# Fitting a nanobody to a carrier domain, swap by swap

A lone phenylalanine sits among the leucines and isoleucines of this binding site, a greasy patch with serines and charged residues around it. The target was a carrier domain-containing protein from Pseudomonadota, and the binder was a nanobody. All structures and binding effects here were computed, and none were measured.

Target: MSSTAQPPIPASGDASEQSPIEKELAVLLVNALNLEVAPEDIVPTDPLYGEGLGLDSIDILEVALEVSRRYGFQLRSDDERNQQIFQSLRTLATHVAEHRVAT

Starting nanobody: QVQLQESGGGLVQPGGSLRLSCAASGSIISRFAVGWYRQAPGKQRELVAAIENEDYLKYADSVKGRFTISRDNAKNTVYLQMNSLKPEDTAVYYCTAINIEFLQLYWGQGTQVTVSS

Here is the predicted structure of the unmutated complex.
């Protein structure tokens, strides 16, 4: 038996399990966009845009506004990392968490 | 690098009109969904109007019938025509745009609109 046969599981908090901040953002998304899905049913790694959660580009503008309003900072795309912000609930939550600890 | 420049704000009496402009440089405006949001002192920000194309427009309920968003691809500019202005329309208005393909988000600097008698 080799200790190297078990790759590390990179997803602390499983791909399908919402973290505390992801739960917060899931409620924000559902309420802001009047989504039909229950907040707890949003899979954190699913795409927000298109076939995933079904959001369109105007929905993403609304999400950007609501995140900025709720957390007090403005999302910006002048960094390569910013083009990943809206990929999924998890990528959005990661970005928000980074700004919350920048105090 | 994509830049958004707002213009057209100012002081106007109730019932008056203003047209805000959001001119883009560094890319073609038709590749973006473009929105206007506003924030008044002590109030929460709200998305006022947005356009992806002529068949996909959205307005906040508070401005429906009074505001019109439009796009002029030849001038690479999105407009917000604001008619029948009310004191509660007083705010800083920001242009925002998201690239439809890559979901990259851009913001303008804001332009002040003041509706006061």

Numbering runs sequentially along each chain, without an antibody scheme, and every swap was in the binder.

In the starting model, the binder's CDR3 loop laid Ile98, Leu103 and Leu105 against target Phe86. From CDR2, Glu52 hydrogen-bonded to target Ser57, and Lys58 formed a salt bridge with target Glu62. Framework residues leaned on the target's Glu62, Leu65 and Arg69. This design was the first running best.

## Trial 1: Glu52→Ala/Ile98→Trp

Glu52→Ala/Ile98→Trp appeared to impair predicted binding severely. Alanine could not keep Glu52's hydrogen bond to target Ser57, and tryptophan may have been too large for Ile98's place among target Ser57, Ile60, Leu61 and Phe86. The variant had no reliable pose to confirm either explanation.

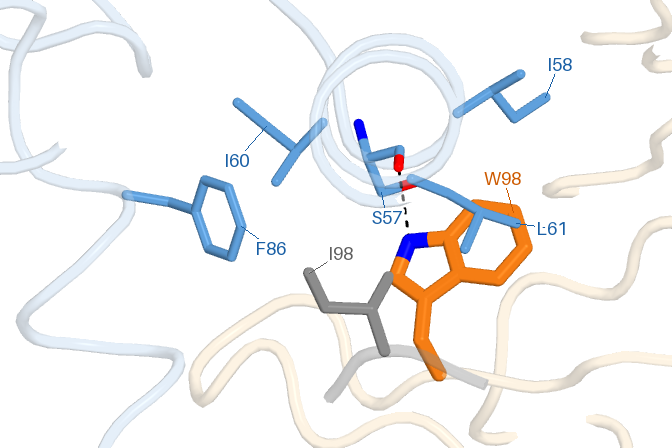
Ile98→Trp, with the old side chain gray, the new one orange, and target residues including Ile60, Leu61 and Phe86 blue. The close-ups each come from a single predicted structure, whose polar contacts are dashed; some don't hold up in repeat predictions, and the text doesn't count them.

## Trial 2: Ala50→Trp/Leu105→His

When Ala50→Trp/Leu105→His was introduced, predicted binding declined. Ala50 had rested on target Ile58, and Leu105 on target Ala64, Leu75 and Phe86. The new pose was uncertain, but either bulk at the first site or polarity at the second could have hurt.

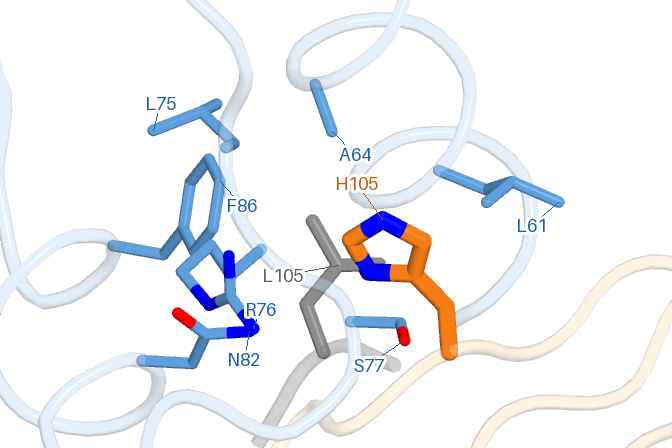
Leu105→His near target Ala64, Leu75 and Phe86.

## Trial 3: Ile51→Tyr/Leu103→Tyr

The prediction for Ile51→Tyr/Leu103→Tyr was essentially no change, so the pair was not kept. Position 51 only grazed target Ile58 before and after. Tyr103 held on to target Tyr49 but lost Phe86. Elsewhere, binder Ile100 reached target Ser57 while Leu105 left target Ala64, perhaps an even trade.

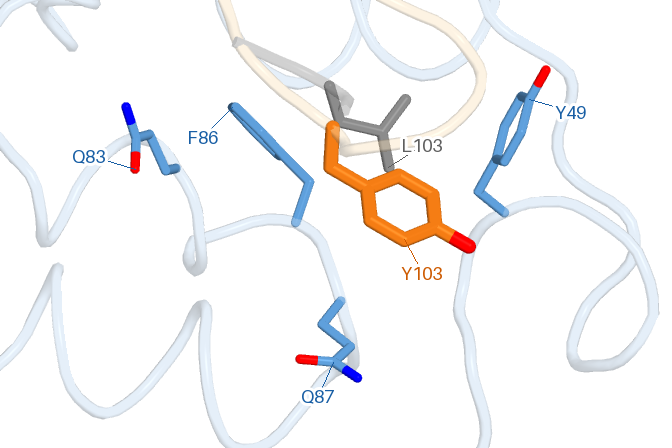
Leu103→Tyr with target Tyr49 and Phe86.

## Trial 4: Gly35→Met/Ile98→Pro

Gly35→Met/Ile98→Pro was expected to weaken the complex greatly, and no dependable pose emerged. Proline may have distorted CDR3 while giving up Ile98's hydrophobic packing. Methionine added a long side chain where glycine had just brushed target Leu61.

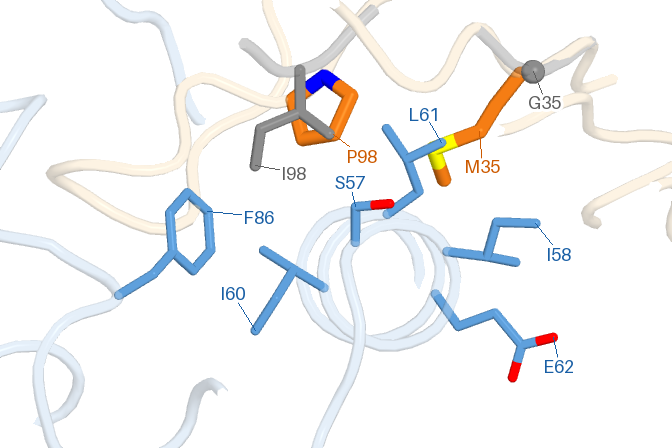
Ile98→Pro/Gly35→Met laid onto the earlier pose, with target Ile60, Leu61 and Phe86.

## Trial 5: Leu103→Trp/Gln104→Arg

Leu103→Trp/Gln104→Arg appeared to have little effect on predicted binding and was set aside. Trp103 kept target Tyr49 and Phe86, added Ile60, Asn82 and Gln83, and made a backbone hydrogen bond to Asn82. However, Arg104 lost glutamine's contact with target Gln83, and binder Leu105 left target Ala64. These losses may have offset the broader packing.

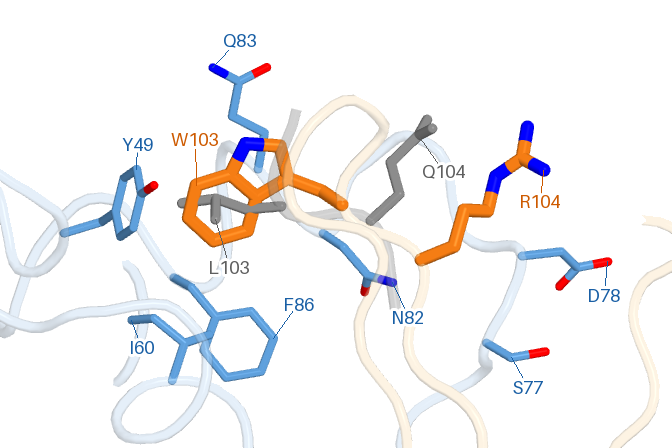
Leu103→Trp/Gln104→Arg with target Tyr49, Asp78, Asn82 and Phe86.

## Trial 6: Ala50→Asn/Leu105→Phe

With Ala50→Asn/Leu105→Phe, modelled binding held about steady, and the running best stayed. Asn50 still met target Ile58. Phe105 kept the backbone hydrogen bonds to target Ser77 but traded Ala64, Leu75 and Phe86 for Ile60 and Leu61. Binder Tyr37 gained a hydrogen bond to target Glu62 while other contacts fell away, suggesting a reshuffled fit.

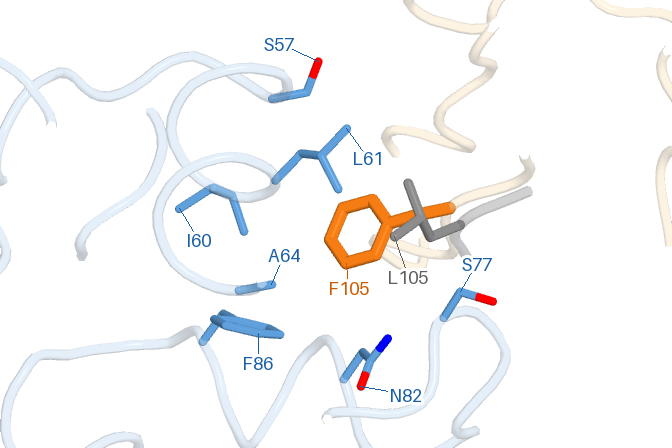
Leu105→Phe, the old binder laid onto the new pose, with target Ile60, Leu61 and Ser77.

## Trial 7: Phe102→Val/Leu103→Val

The computed call for Phe102→Val/Leu103→Val was a loss, with no trustworthy pose. Valine may have been too short to reach target Tyr49 and Phe86 as Leu103 had. Phe102 had hardly met the target, though it could have supported the loop.

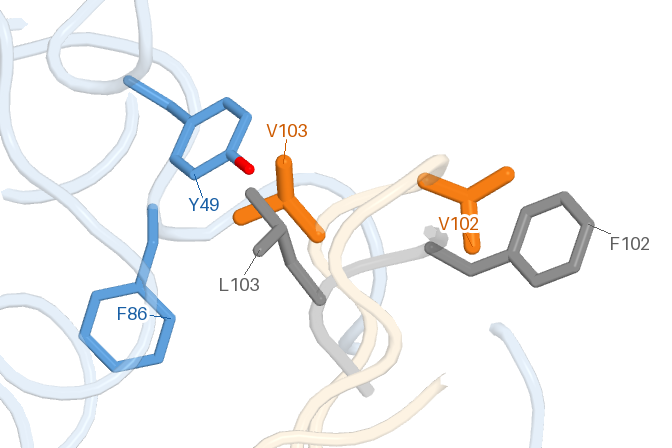
Leu103→Val/Phe102→Val with target Tyr49 and Phe86.

## Trial 8: Ala50→Ser/Ile51→Arg

Ala50→Ser/Ile51→Arg was expected to weaken the complex. Ser50 stayed on target Ile58, and Arg51 found no lasting partner, so local contacts explained little. The cost may have been indirect: despite new framework contacts, binder Ile98 lost target Ile60 and Leu105 lost target Ala64.

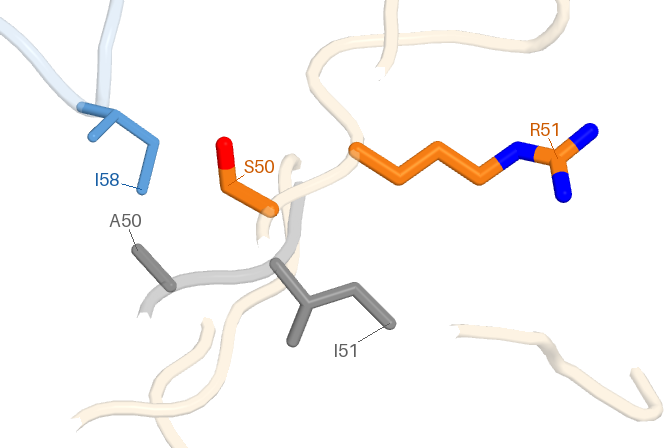
Ala50→Ser/Ile51→Arg with target Ile58.

## Trial 9: Leu103→Tyr/Leu105→Gly

Leu103→Tyr/Leu105→Gly appeared to impair modelled binding sharply, leaving the pose unresolved. Tyr103 had been tolerated in trial 3, so glycine was the likelier cause. It removed the side chain that had covered target Ala64, Leu75 and Phe86, and may have loosened the backbone paired with target Ser77.

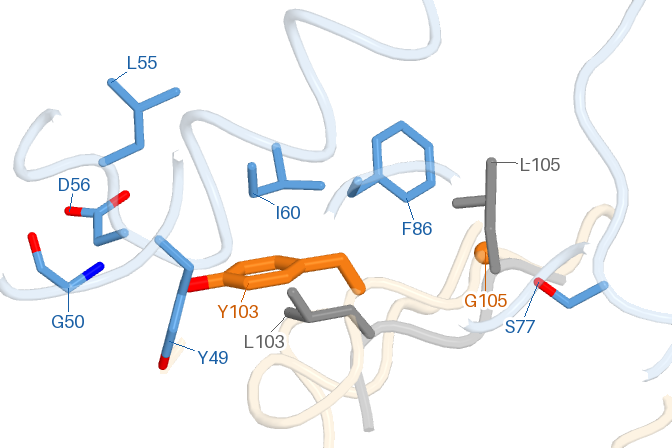
Leu103→Tyr/Leu105→Gly laid onto the earlier pose, with target Tyr49, Ser77 and Phe86.

## Trial 10: Lys58→Arg/Ile98→Gln

When Lys58→Arg/Ile98→Gln entered the running best, predicted binding fell, and the binder could not be placed reliably. Arginine retained the charge that had paired with target Glu62. Glutamine seemed more disruptive, bringing a polar amide to a mostly hydrophobic spot.

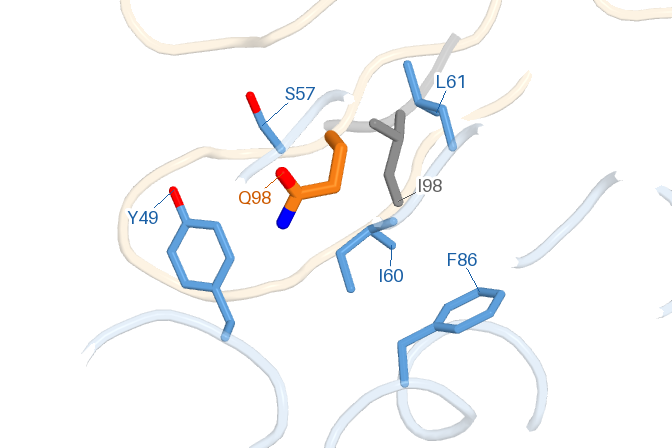
Ile98→Gln near target Ile60, Leu61 and Phe86.

## Trial 11: Lys58→Asn/Tyr106→Arg

The prediction for Lys58→Asn/Tyr106→Arg was a loss. Asn58 still touched target Ile58 but gave up the salt bridge to Glu62, while Arg106 brought a positive charge close to target Arg76. Both lost attraction and new repulsion plausibly contributed.

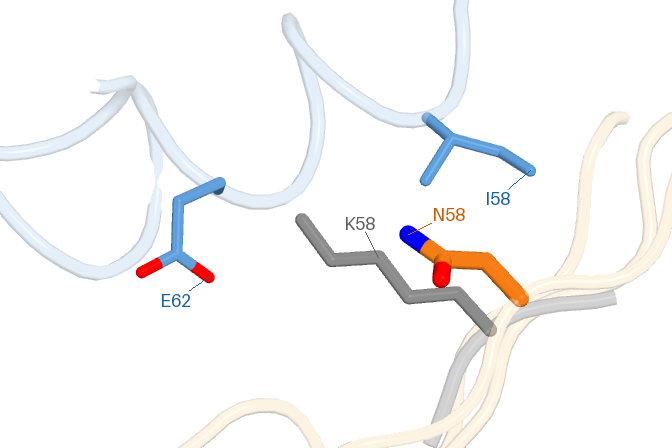
Lys58→Asn with target Ile58 and Glu62.

## Trial 12: Ala33→Lys/Ile98→Met

Ala33→Lys/Ile98→Met was expected to weaken the complex substantially, and it yielded no credible pose. Lysine may have crowded target Ser57, where alanine had fitted. Methionine remained hydrophobic but lacked isoleucine's compact, branched shape.

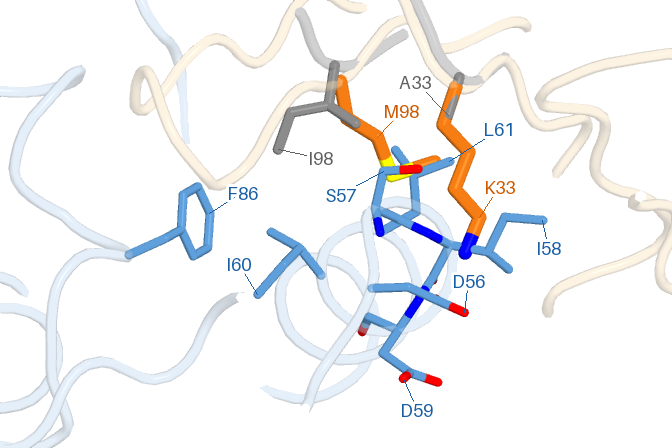
Ile98→Met/Ala33→Lys laid onto the earlier pose, with target Ser57, Ile60 and Leu61.

## Trial 13: Ala50→Leu/Ile100→Trp

Ala50→Leu/Ile100→Trp appeared to damage predicted binding badly. Both swaps added bulk, one against target Ile58 and the other near target Tyr49 and Ser57. Crowding was a reasonable guess, but the pose was too uncertain to tell.

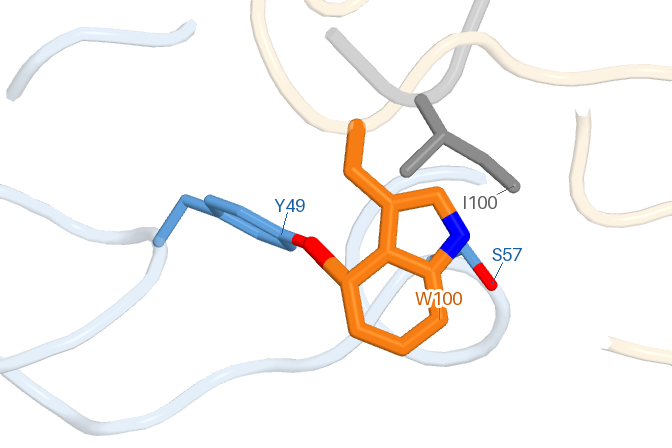
Ile100→Trp with target Tyr49 and Ser57.

## Trial 14: Leu103→Trp/Leu105→Phe

When Leu103→Trp/Leu105→Phe was introduced, predicted binding improved, and this variant became the running best. Trp103 spread across target Tyr49, Ile60, Asn82, Gln83 and Phe86, with a backbone hydrogen bond to Asn82. Phe105 kept leucine's contacts and added target Ile60, Leu61 and Asn82. Binder Ile100 also settled onto target Tyr49 and Ile60, although Trp107 lost its hydrogen bond to target Leu75.

Each swap had appeared with another partner, in trials 5 and 6, without a gain. The rings may have complemented each other, or those partners may have masked a benefit.

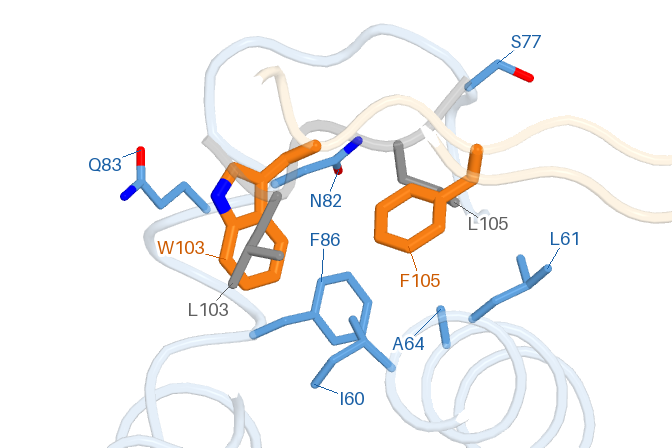
Leu105→Phe/Leu103→Trp with target Ile60, Leu61, Asn82 and Phe86.

## Trial 15: Ile98→Leu/Ile100→Asp

The computed call for Ile98→Leu/Ile100→Asp, against the new running best, was a large loss. Leu98 met the same target residues as isoleucine. Asp100 exchanged packing on target Tyr49, Ser57 and Ile60 for hydrogen bonds to Tyr49 and Ser57, and binder Phe105 lost target Leu75. The new bonds may not have repaid the cost of pulling a charge out of water.

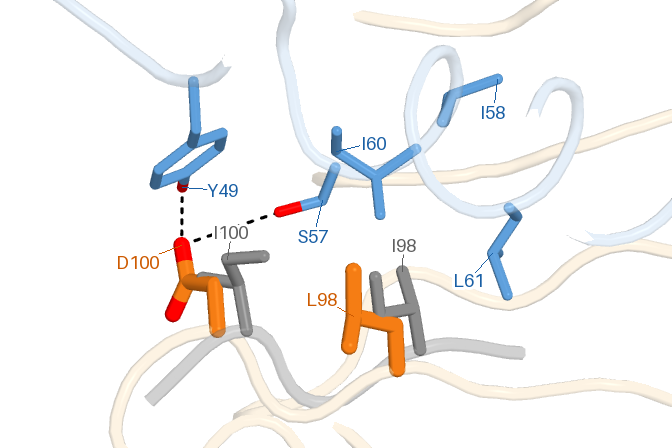
Ile98→Leu/Ile100→Asp with target Tyr49, Ser57, Ile60 and Leu61.

## Trial 16: Ile100→Val/Gln104→Arg

Ile100→Val/Gln104→Arg was expected to weaken the complex. The shorter Val100 no longer reached target Ile60. Arg104 touched target Asp78 but lost glutamine's hydrogen bond to it, and no salt bridge formed despite the opposite charges. Either loss could have mattered.

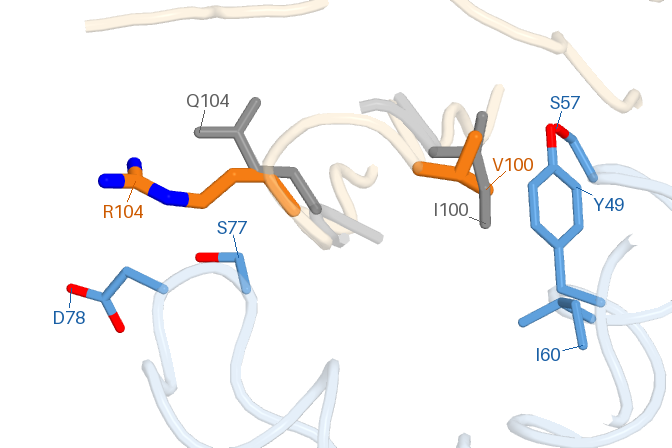
Ile100→Val/Gln104→Arg with target Tyr49, Ile60 and Asp78.

## Trial 17: Ile100→Ser/Tyr106→Gly

Ile100→Ser/Tyr106→Gly appeared to impair modelled binding. Ser100 hydrogen-bonded to target Tyr49 but left Ser57 and Ile60, while Gly106 retained little of tyrosine's contact with target Ser77. Again, a new hydrogen bond seemed a poor exchange for packing.

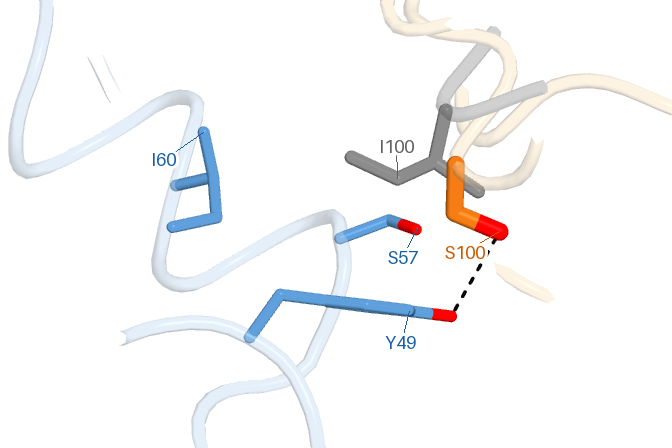
Ile100→Ser with target Tyr49, Ser57 and Ile60.

## Trial 18: Ile28→Phe/Tyr56→Arg

With Ile28→Phe/Tyr56→Arg, predicted binding improved, and both swaps were kept. Binder Tyr56 had hydrogen-bonded to target Asp56. Arginine made that a salt bridge and also lay against target Ile58, while binder Glu52 regained its hydrogen bond to target Ser57. Position 28 had no consistent target contact either way, so arginine was the likelier contributor, though it was never tested alone.

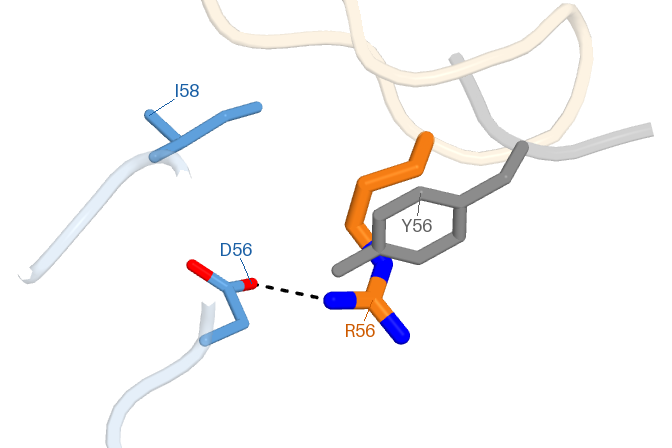
Tyr56→Arg with target Asp56 and Ile58.

## The final design: Ile28→Phe/Tyr56→Arg/Leu103→Trp/Leu105→Phe

The overall best combined the swaps from trials 14 and 18. It was predicted to bind far better than the start, with moderate confidence in its modelled interface.

Final nanobody: QVQLQESGGGLVQPGGSLRLSCAASGSFISRFAVGWYRQAPGKQRELVAAIENEDRLKYADSVKGRFTISRDNAKNTVYLQMNSLKPEDTAVYYCTAINIEFWQFYWGQGTQVTVSS

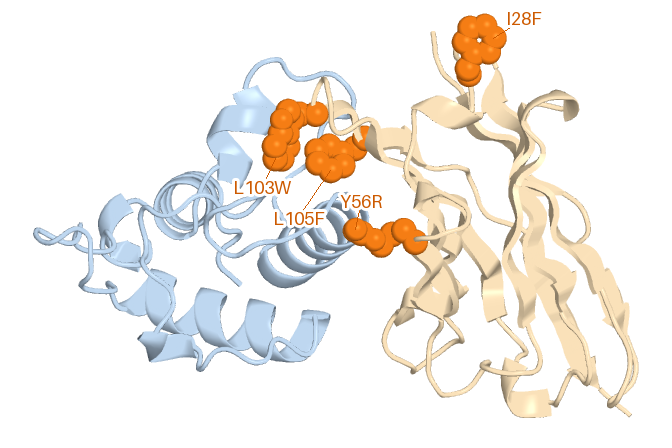
The whole final complex, target pale blue and binder pale orange, with side chains that differ from the start as orange spheres.

## What this target wants

Because swaps came in pairs, lessons about single positions remain inferences. The predictions favored broad hydrophobic cover from CDR3: Trp103 and Phe105 together around target Phe86 and Asn82, with the backbone of binder position 105 paired to target Ser77. They also favored isoleucine at binder positions 98 and 100, beside target Ser57 and Ile60. Every variant that replaced either fared worse, even with leucine or valine.

Around that core, the predictions favored well-placed polar partners: binder Arg56 for target Asp56, Lys58 for target Glu62, Glu52 for target Ser57, and Gln104 for target Asp78. They argued against long or bulky side chains at binder positions 33 and 50, smaller ones at 103 and 105, polar ones at 98, 100 and 105, and a positive charge at 106 beside target Arg76.